Q: What is the target, and where does the binder sit?

A: The target is a bacterial protein containing a threonyl-tRNA synthetase editing domain. The binder, a nanobody, sits on a patch of helices and loops rich in lysine and arginine.

Q: Here is the target sequence: MKLLMFYAHDFWYRTHERVLETVPDVPSEETHREIAVIFYHAEETDRDREDKVAVKWVKNAKWLARKFGTQRILLHSFNHLASTKAPADVARRLAAVVRDRLERTGFTVSETPFGYQNEWKIHVSGDSLAKVFKEI

And the starting nanobody: QVKLEESGGGLVQAGGSLRLSCAASGSISSDFSIGWFRQAPGKEREFVADIFWGKGNAYYADSVKGRFTIYRDNYKNTVYLQMNSLKPEDTAVYYCNAEDYSNFPDYWGQGTQVTVSS

Backbone model:
Amino acid sequence: MKLLMFYAHDFWYRTHERVLETVPDVPSEETHREIAVIFYHAEETDRDREDKVAVKWVKNAKWLARKFGTQRILLHSFNHLASTKAPADVARRLAAVVRDRLERTGFTVSETPFGYQNEWKIHVSGDSLAKVFKEI
Amino acid sequence: QVKLEESGGGLVQAGGSLRLSCAASGSISSDFSIGWFRQAPGKEREFVADIFWGKGNAYYADSVKGRFTIYRDNYKNTVYLQMNSLKPEDTAVYYCNAEDYSNFPDYWGQGTQVTVSS
């Protein structure tokens, strides 16, 4: 799995187009402030190591949030970080496990809608730790 | 390797106070969180509070905000949980936890019983 992680002063998104017909037609637009924003790309091999991936993802998300003193985390599916892609059900299951584990430890978790092309704008902090790439 | 020793549990009346201590031995880095979880009989273990060692920021579960205070002594590598305005629903085994964000698994203490009588 690849993670591209940001600490953002502001993150805005709006649903642009539903690309999976099996997901609900629920357009949304949200603004989040002072938040750890995690772009994730599940890879084909992740289905064979889901427990290990979930643990590492949770630890990296908590680390970034703690470094910047926030309890807010946003997960965004972003399949542009690697040459392979996991099946959608694998990616959704991993994200659900990660969300549950984060929430059980006092974080507020948001997600951009799965199965949409999303328009977004991000104001990334200038701090060097505010933009981190992880291979997990 | 990190070892955690808990103390300060006991029996207290509702509205009373207790202070828990967790002494950590071993290498603690700025990429640790040290804090408390609790488990009541027949329930899942739940987060209570922790401190991020790098910045010293404290974090709390909503159920304890305003009643519990977590703080540290860097020289003793010790974390304290001051529990005020205790309620019967705070009755649980309280576990010290040290999370190393660079490694796996977490470190856990043996637990200390807190019992709040009505």

How do they meet?

A: All structures and effects on binding here are model predictions, with nothing measured. Numbering is sequential along each chain, not by an antibody scheme. Acidic binder residues pair with the target's Lys59, Lys62, Arg66, Lys67 and Arg104, while aromatic ones pack around them.

Q: What does the first trial, S33T in CDR1, do?

A: It is predicted to be deleterious. Serine and threonine both merely graze target Arg66, so the local contacts explain little. Elsewhere, binder Phe104 loses its packing against target Lys59.

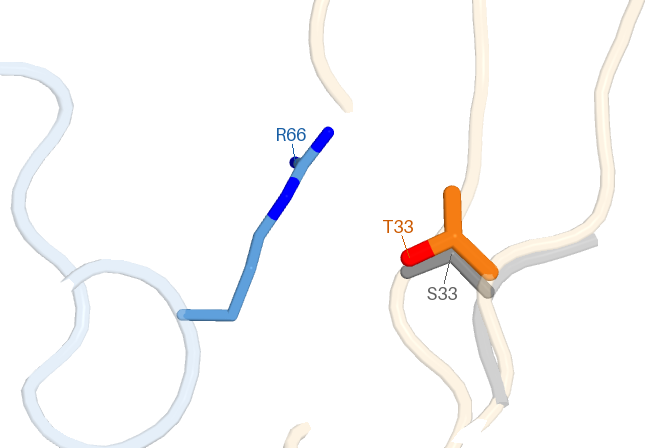
S33T beside target Arg66, with the old side chain gray, the new one orange and target residues blue. In every panel, a dashed line is a polar contact in that particular model; the discussion ignores those that don't recur across predictions.

Q: And F104I, in CDR3?

A: This mutation is predicted to be beneficial. Phenylalanine rests against target Val55 and Lys59; isoleucine keeps both and adds Lys56. Its branched shape may fit better against the hydrocarbon stems of the lysines. The variant becomes the parent sequence, on which subsequent mutations are made and judged.

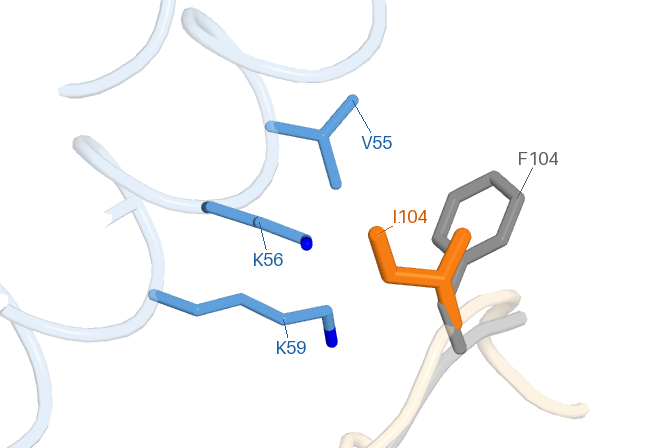
F104I with target Val55, Lys56 and Lys59.

Q: What about F52Q and Y59R in CDR2, with E99F in CDR3?

A: The combination is predicted to be strongly deleterious, and the binder sits differently. Gln52 gives up the ring's packing on target Arg66 and Lys67, and Phe99 replaces salt bridges to target Lys59 and Lys62 with nonpolar contacts. Binder Arg59 hydrogen-bonds to the backbone of target Trp63, but lies near the target's like-charged Arg66. Any of these could contribute.

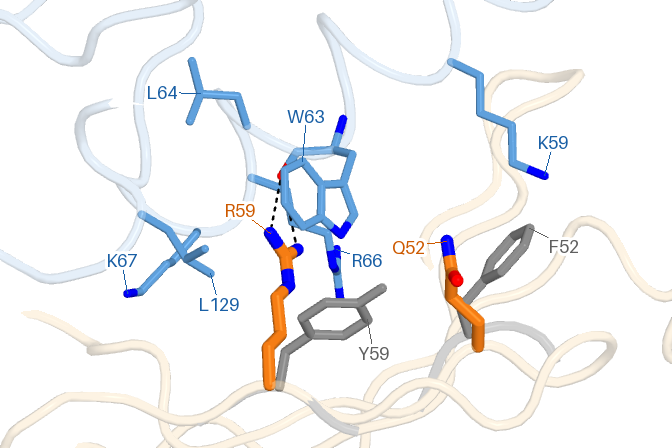
Y59R and F52Q, with the old binder overlaid on the new pose, near target Trp63, Arg66, Lys67 and Leu129.

Q: How do F52Y, I104L and P105A fare?

A: Together they are predicted to be deleterious. Binder Tyr52 keeps its packing and adds a hydrogen bond to target Lys67, but Leu104 loses target Val55, and Ala105 only brushes target Lys59. The backbones of binder Asp100 and Asn103 also stop hydrogen-bonding to that lysine, suggesting that CDR3 sits less well.

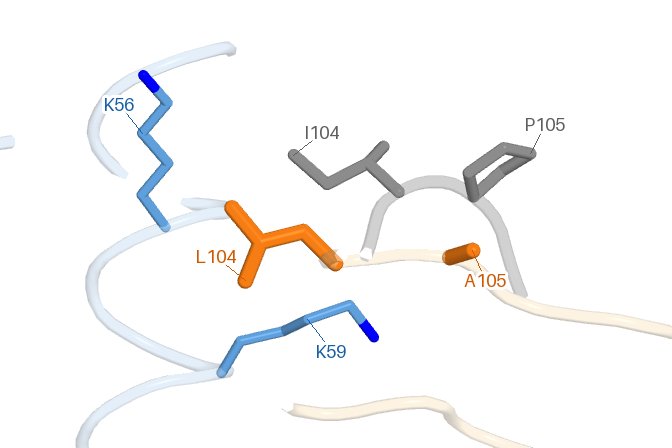
I104L and P105A near target Lys56 and Lys59, with the old binder overlaid on the new pose.

Q: What happens with S33T, K55N and I104F?

A: This set is predicted to be strongly deleterious. Restoring binder Phe104 undoes the earlier gain and drops the contact with target Lys56, while binder Asp31 loses its salt bridge to target Lys67. Thr33 now leans on target Arg66, and Asn55 in CDR2 preserves a hydrogen bond to the target's Lys67 backbone, but these apparently cannot compensate.

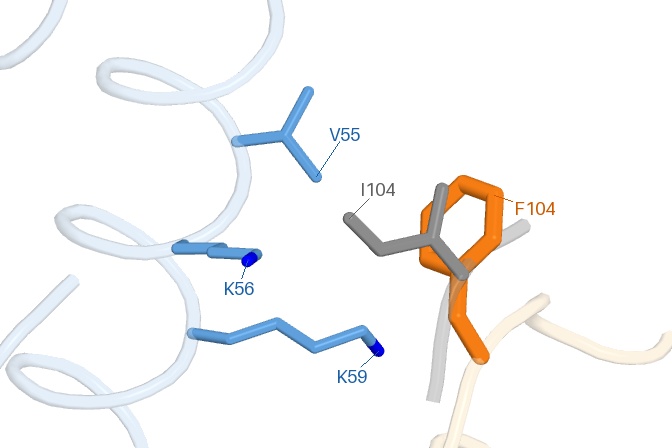
I104F with target Val55, Lys56 and Lys59.

Q: And K55R, E99D and D106S?

A: These too are predicted to be strongly deleterious. Binder Arg55 loses the bond to the target's Lys67 backbone. In CDR3, Asp99 pairs with target Arg66 instead of Lys59 and Lys62, and Ser106 forfeits another salt bridge to target Lys59. Aspartate is one carbon shorter than glutamate, so reach may matter as well as charge.

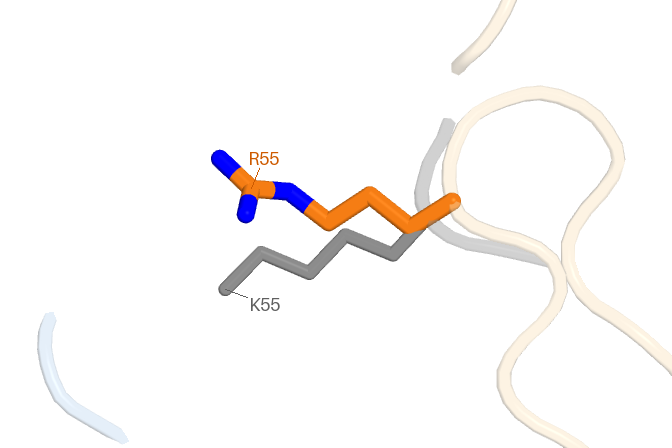
K55R, with the old binder overlaid on the new pose and no target residue close enough to draw.

Q: What does E99Q do alone?

A: It is predicted to be strongly deleterious, and no reliable binding arrangement emerges. Glutamine has nearly the shape of glutamate but no charge, which suggests that the salt bridges from binder Glu99 to target Lys59 and Lys62 anchor the interface.

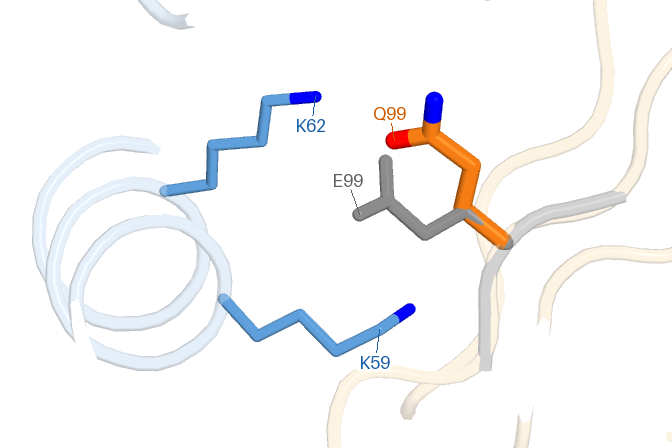
E99Q overlaid on the earlier design's pose, beside target Lys59 and Lys62.

Q: What about D50S, F52L and K55R, all in CDR2?

A: The trio is predicted to be strongly deleterious. In the parent sequence, Asp50 forms a salt bridge with target Arg66, and Phe52 lies against target Arg66 and Lys67. Removing both acid and ring plausibly loosens that grip, but the variant's placement is too uncertain to describe new contacts.

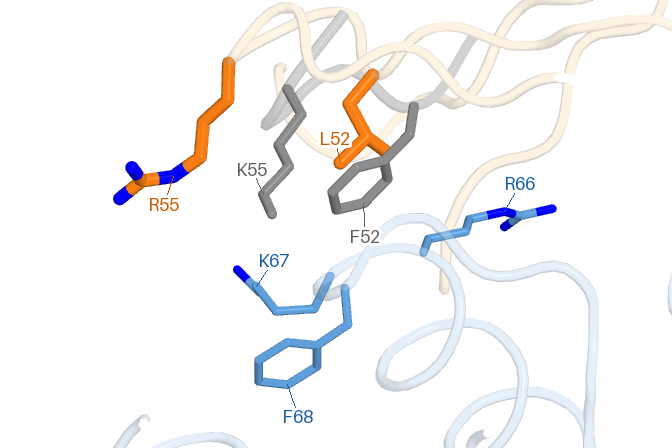
K55R and F52L with target Arg66, Lys67 and Phe68.

Q: How does the trial of F52D, Y59W and Y101H turn out?

A: It is predicted to be strongly deleterious, with no dependable model of the complex. Three of the binder's packing aromatics change at once, including Tyr101 in CDR3, which covers target Lys59, Lys62 and Trp63. Adding an acid near a basic patch does not appear to make up for that.

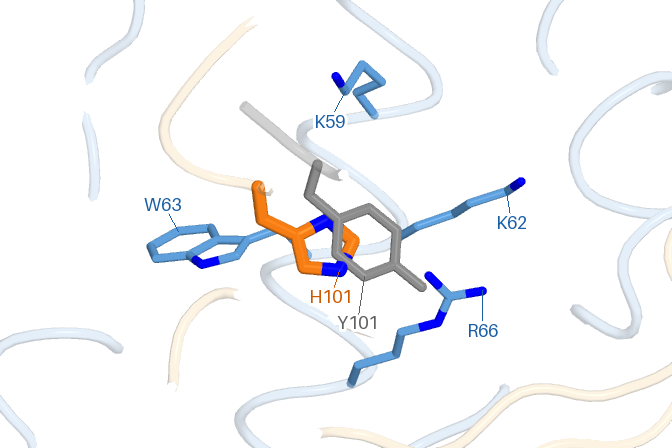
Y101H with target Lys59, Lys62, Trp63 and Arg66.

Q: And E99G?

A: Glycine here is predicted to be strongly deleterious. Both salt bridges to the target lysines vanish, the residue makes no lasting contact, and the binder shifts. As with glutamine, lost charge is a likely cause, though glycine may also loosen the loop.

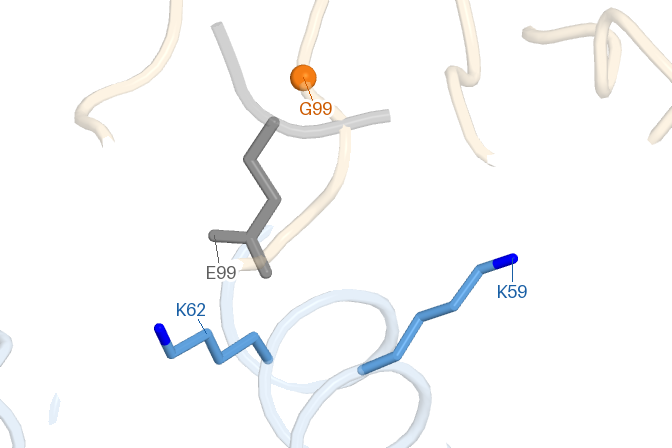
E99G with target Lys59 and Lys62.

Q: What comes of S33Y, Y59H and Y101Q?

A: They are predicted to be strongly deleterious, and the binder cannot be placed with confidence. It loses the tyrosine lying against target Arg66 and Gln71, and the one against Trp63, while Tyr33 may crowd target Arg66. These effects cannot be separated.

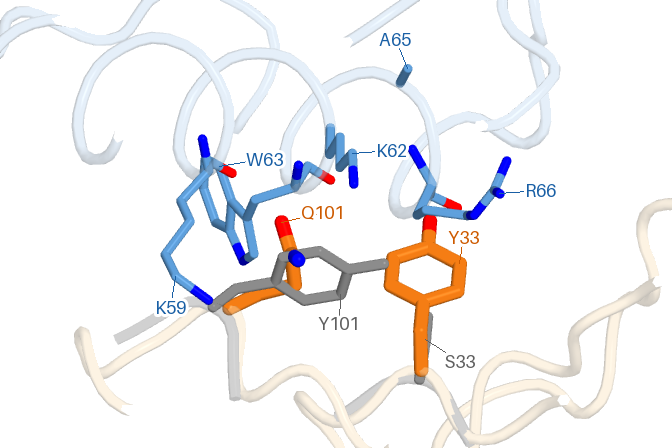
Y101Q and S33Y overlaid on the earlier design's pose, near target Lys59, Lys62, Trp63 and Arg66.

Q: What does F52Q do by itself?

A: Even alone, it is predicted to be strongly deleterious. The binder repositions, and Gln52 holds no stable contact. Phenylalanine probably gives the long side chains of target Arg66 and Lys67 a flat surface that glutamine cannot supply.

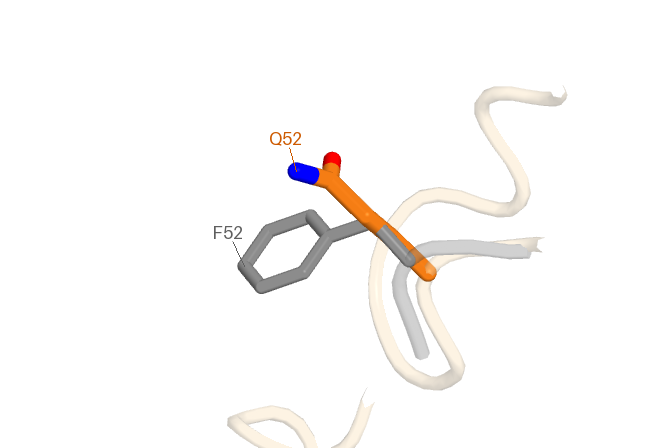
F52Q, with the old binder overlaid on the new pose and no target residue near enough to show.

Q: And D50Y, D100N and D106E?

A: This combination is predicted to be strongly deleterious, leaving no trustworthy bound structure. Tyr50 puts a bulky ring where an acid paired with target Arg66. That is a plausible cause, but the two milder mutations alter CDR3 residues that hold target Lys59, so they may share the blame.

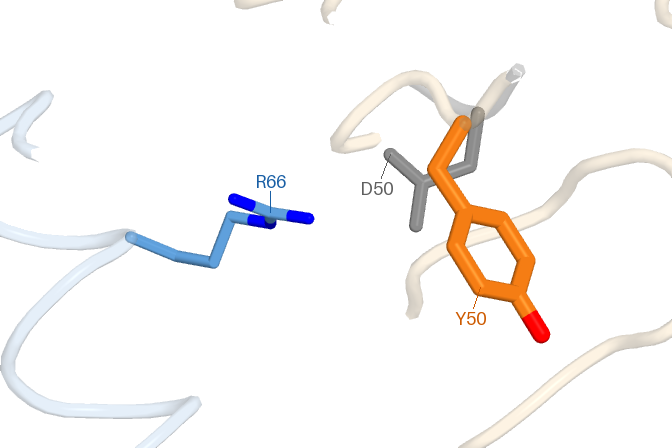
D50Y overlaid on the earlier design's pose, beside target Arg66.

Q: What about S30D and S33D in CDR1, with Y59N?

A: These are predicted to be beneficial, and all three join the parent sequence. Binder Asp33 forms a salt bridge with target Arg66, which serine hardly reached, while Asp30 has no consistent partner. Binder Asn59 leaves that arginine and hydrogen-bonds to target Gln71 and the backbone of Thr105 and Gly106.

Elsewhere, the backbone of binder Asn57 gains a bond to target Arg66, although binder Phe37 loses target Thr105 and binder Lys55 loses its bond to target Lys67. The new polar contacts probably outweigh those losses, but no single mutation can be credited.

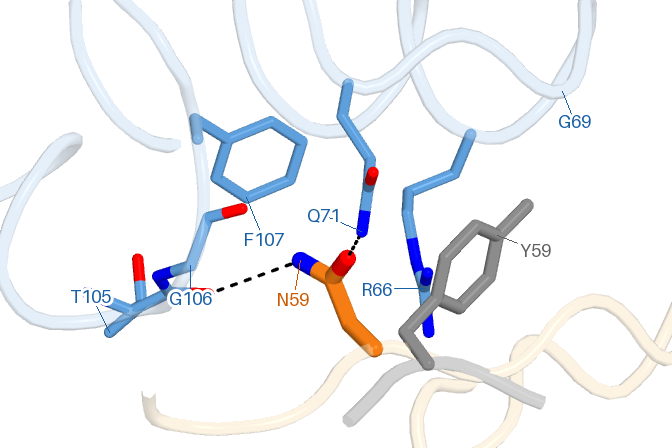
Y59N with target Arg66, Gln71, Thr105 and Gly106.

Q: How do K55N, S102R and P105A fare?

A: They are predicted to be beneficial and are carried forward. Binder Lys55, which had settled against target Phe68 and Gly69, gives way to an asparagine bonded to the target's Arg66 backbone, and binder Asp33 now also packs against that arginine. In CDR3, Arg102 makes no steady contact, Ala105 skims target Lys59, and Asn103 loses its backbone bond to it. A closer fit around target Arg66 may explain the gain, though K55N and P105A each appeared in losing combinations too.

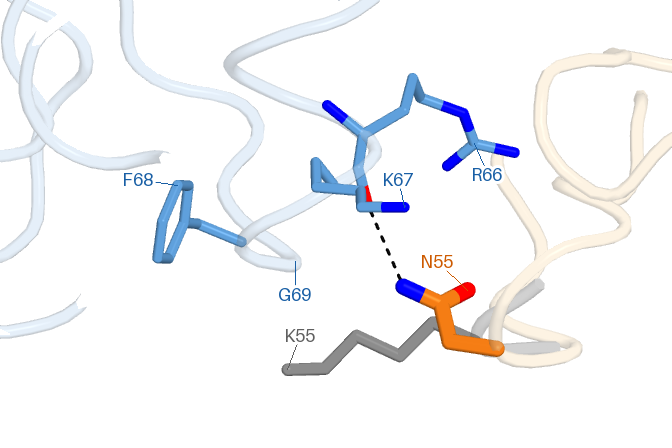
K55N with target Arg66, Lys67, Phe68 and Gly69.

Q: Which design is best overall?

A: The one carrying S30D, S33D, K55N, Y59N, S102R, F104I and P105A. Together they are predicted to be strongly beneficial relative to the start, and the interface is modelled with confidence.

Its sequence is: QVKLEESGGGLVQAGGSLRLSCAASGSISDDFDIGWFRQAPGKEREFVADIFWGNGNANYADSVKGRFTIYRDNYKNTVYLQMNSLKPEDTAVYYCNAEDYRNIADYWGQGTQVTVSS

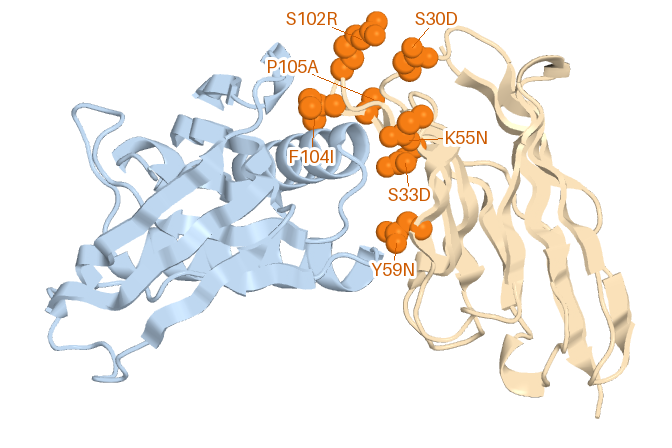
The whole final complex, with the target pale blue, the binder pale orange and side chains that differ from the start as orange spheres.

Q: What does this target want from a binder?

A: The predictions favor well-placed acids: binder Glu99 for target Lys59 and Lys62, Asp106 for target Lys59, Asp33 and Asp50 for target Arg66, and Asp31 for target Lys67. In the framework, left unmutated, Glu44 pairs with target Arg104, while Phe37 and Phe47 cover target Thr105.

Among those charges, they favor aromatic rings at binder positions 52 and 101, and isoleucine at 104. Asparagines at binder positions 55 and 59 supply hydrogen bonds, though their support comes only from combined mutations.

The clearest things to avoid are neutralizing binder Glu99 and trading the Phe52 ring for a polar side chain. Combinations replacing binder Asp50, Tyr101 or Asp106 are also predicted to fare badly.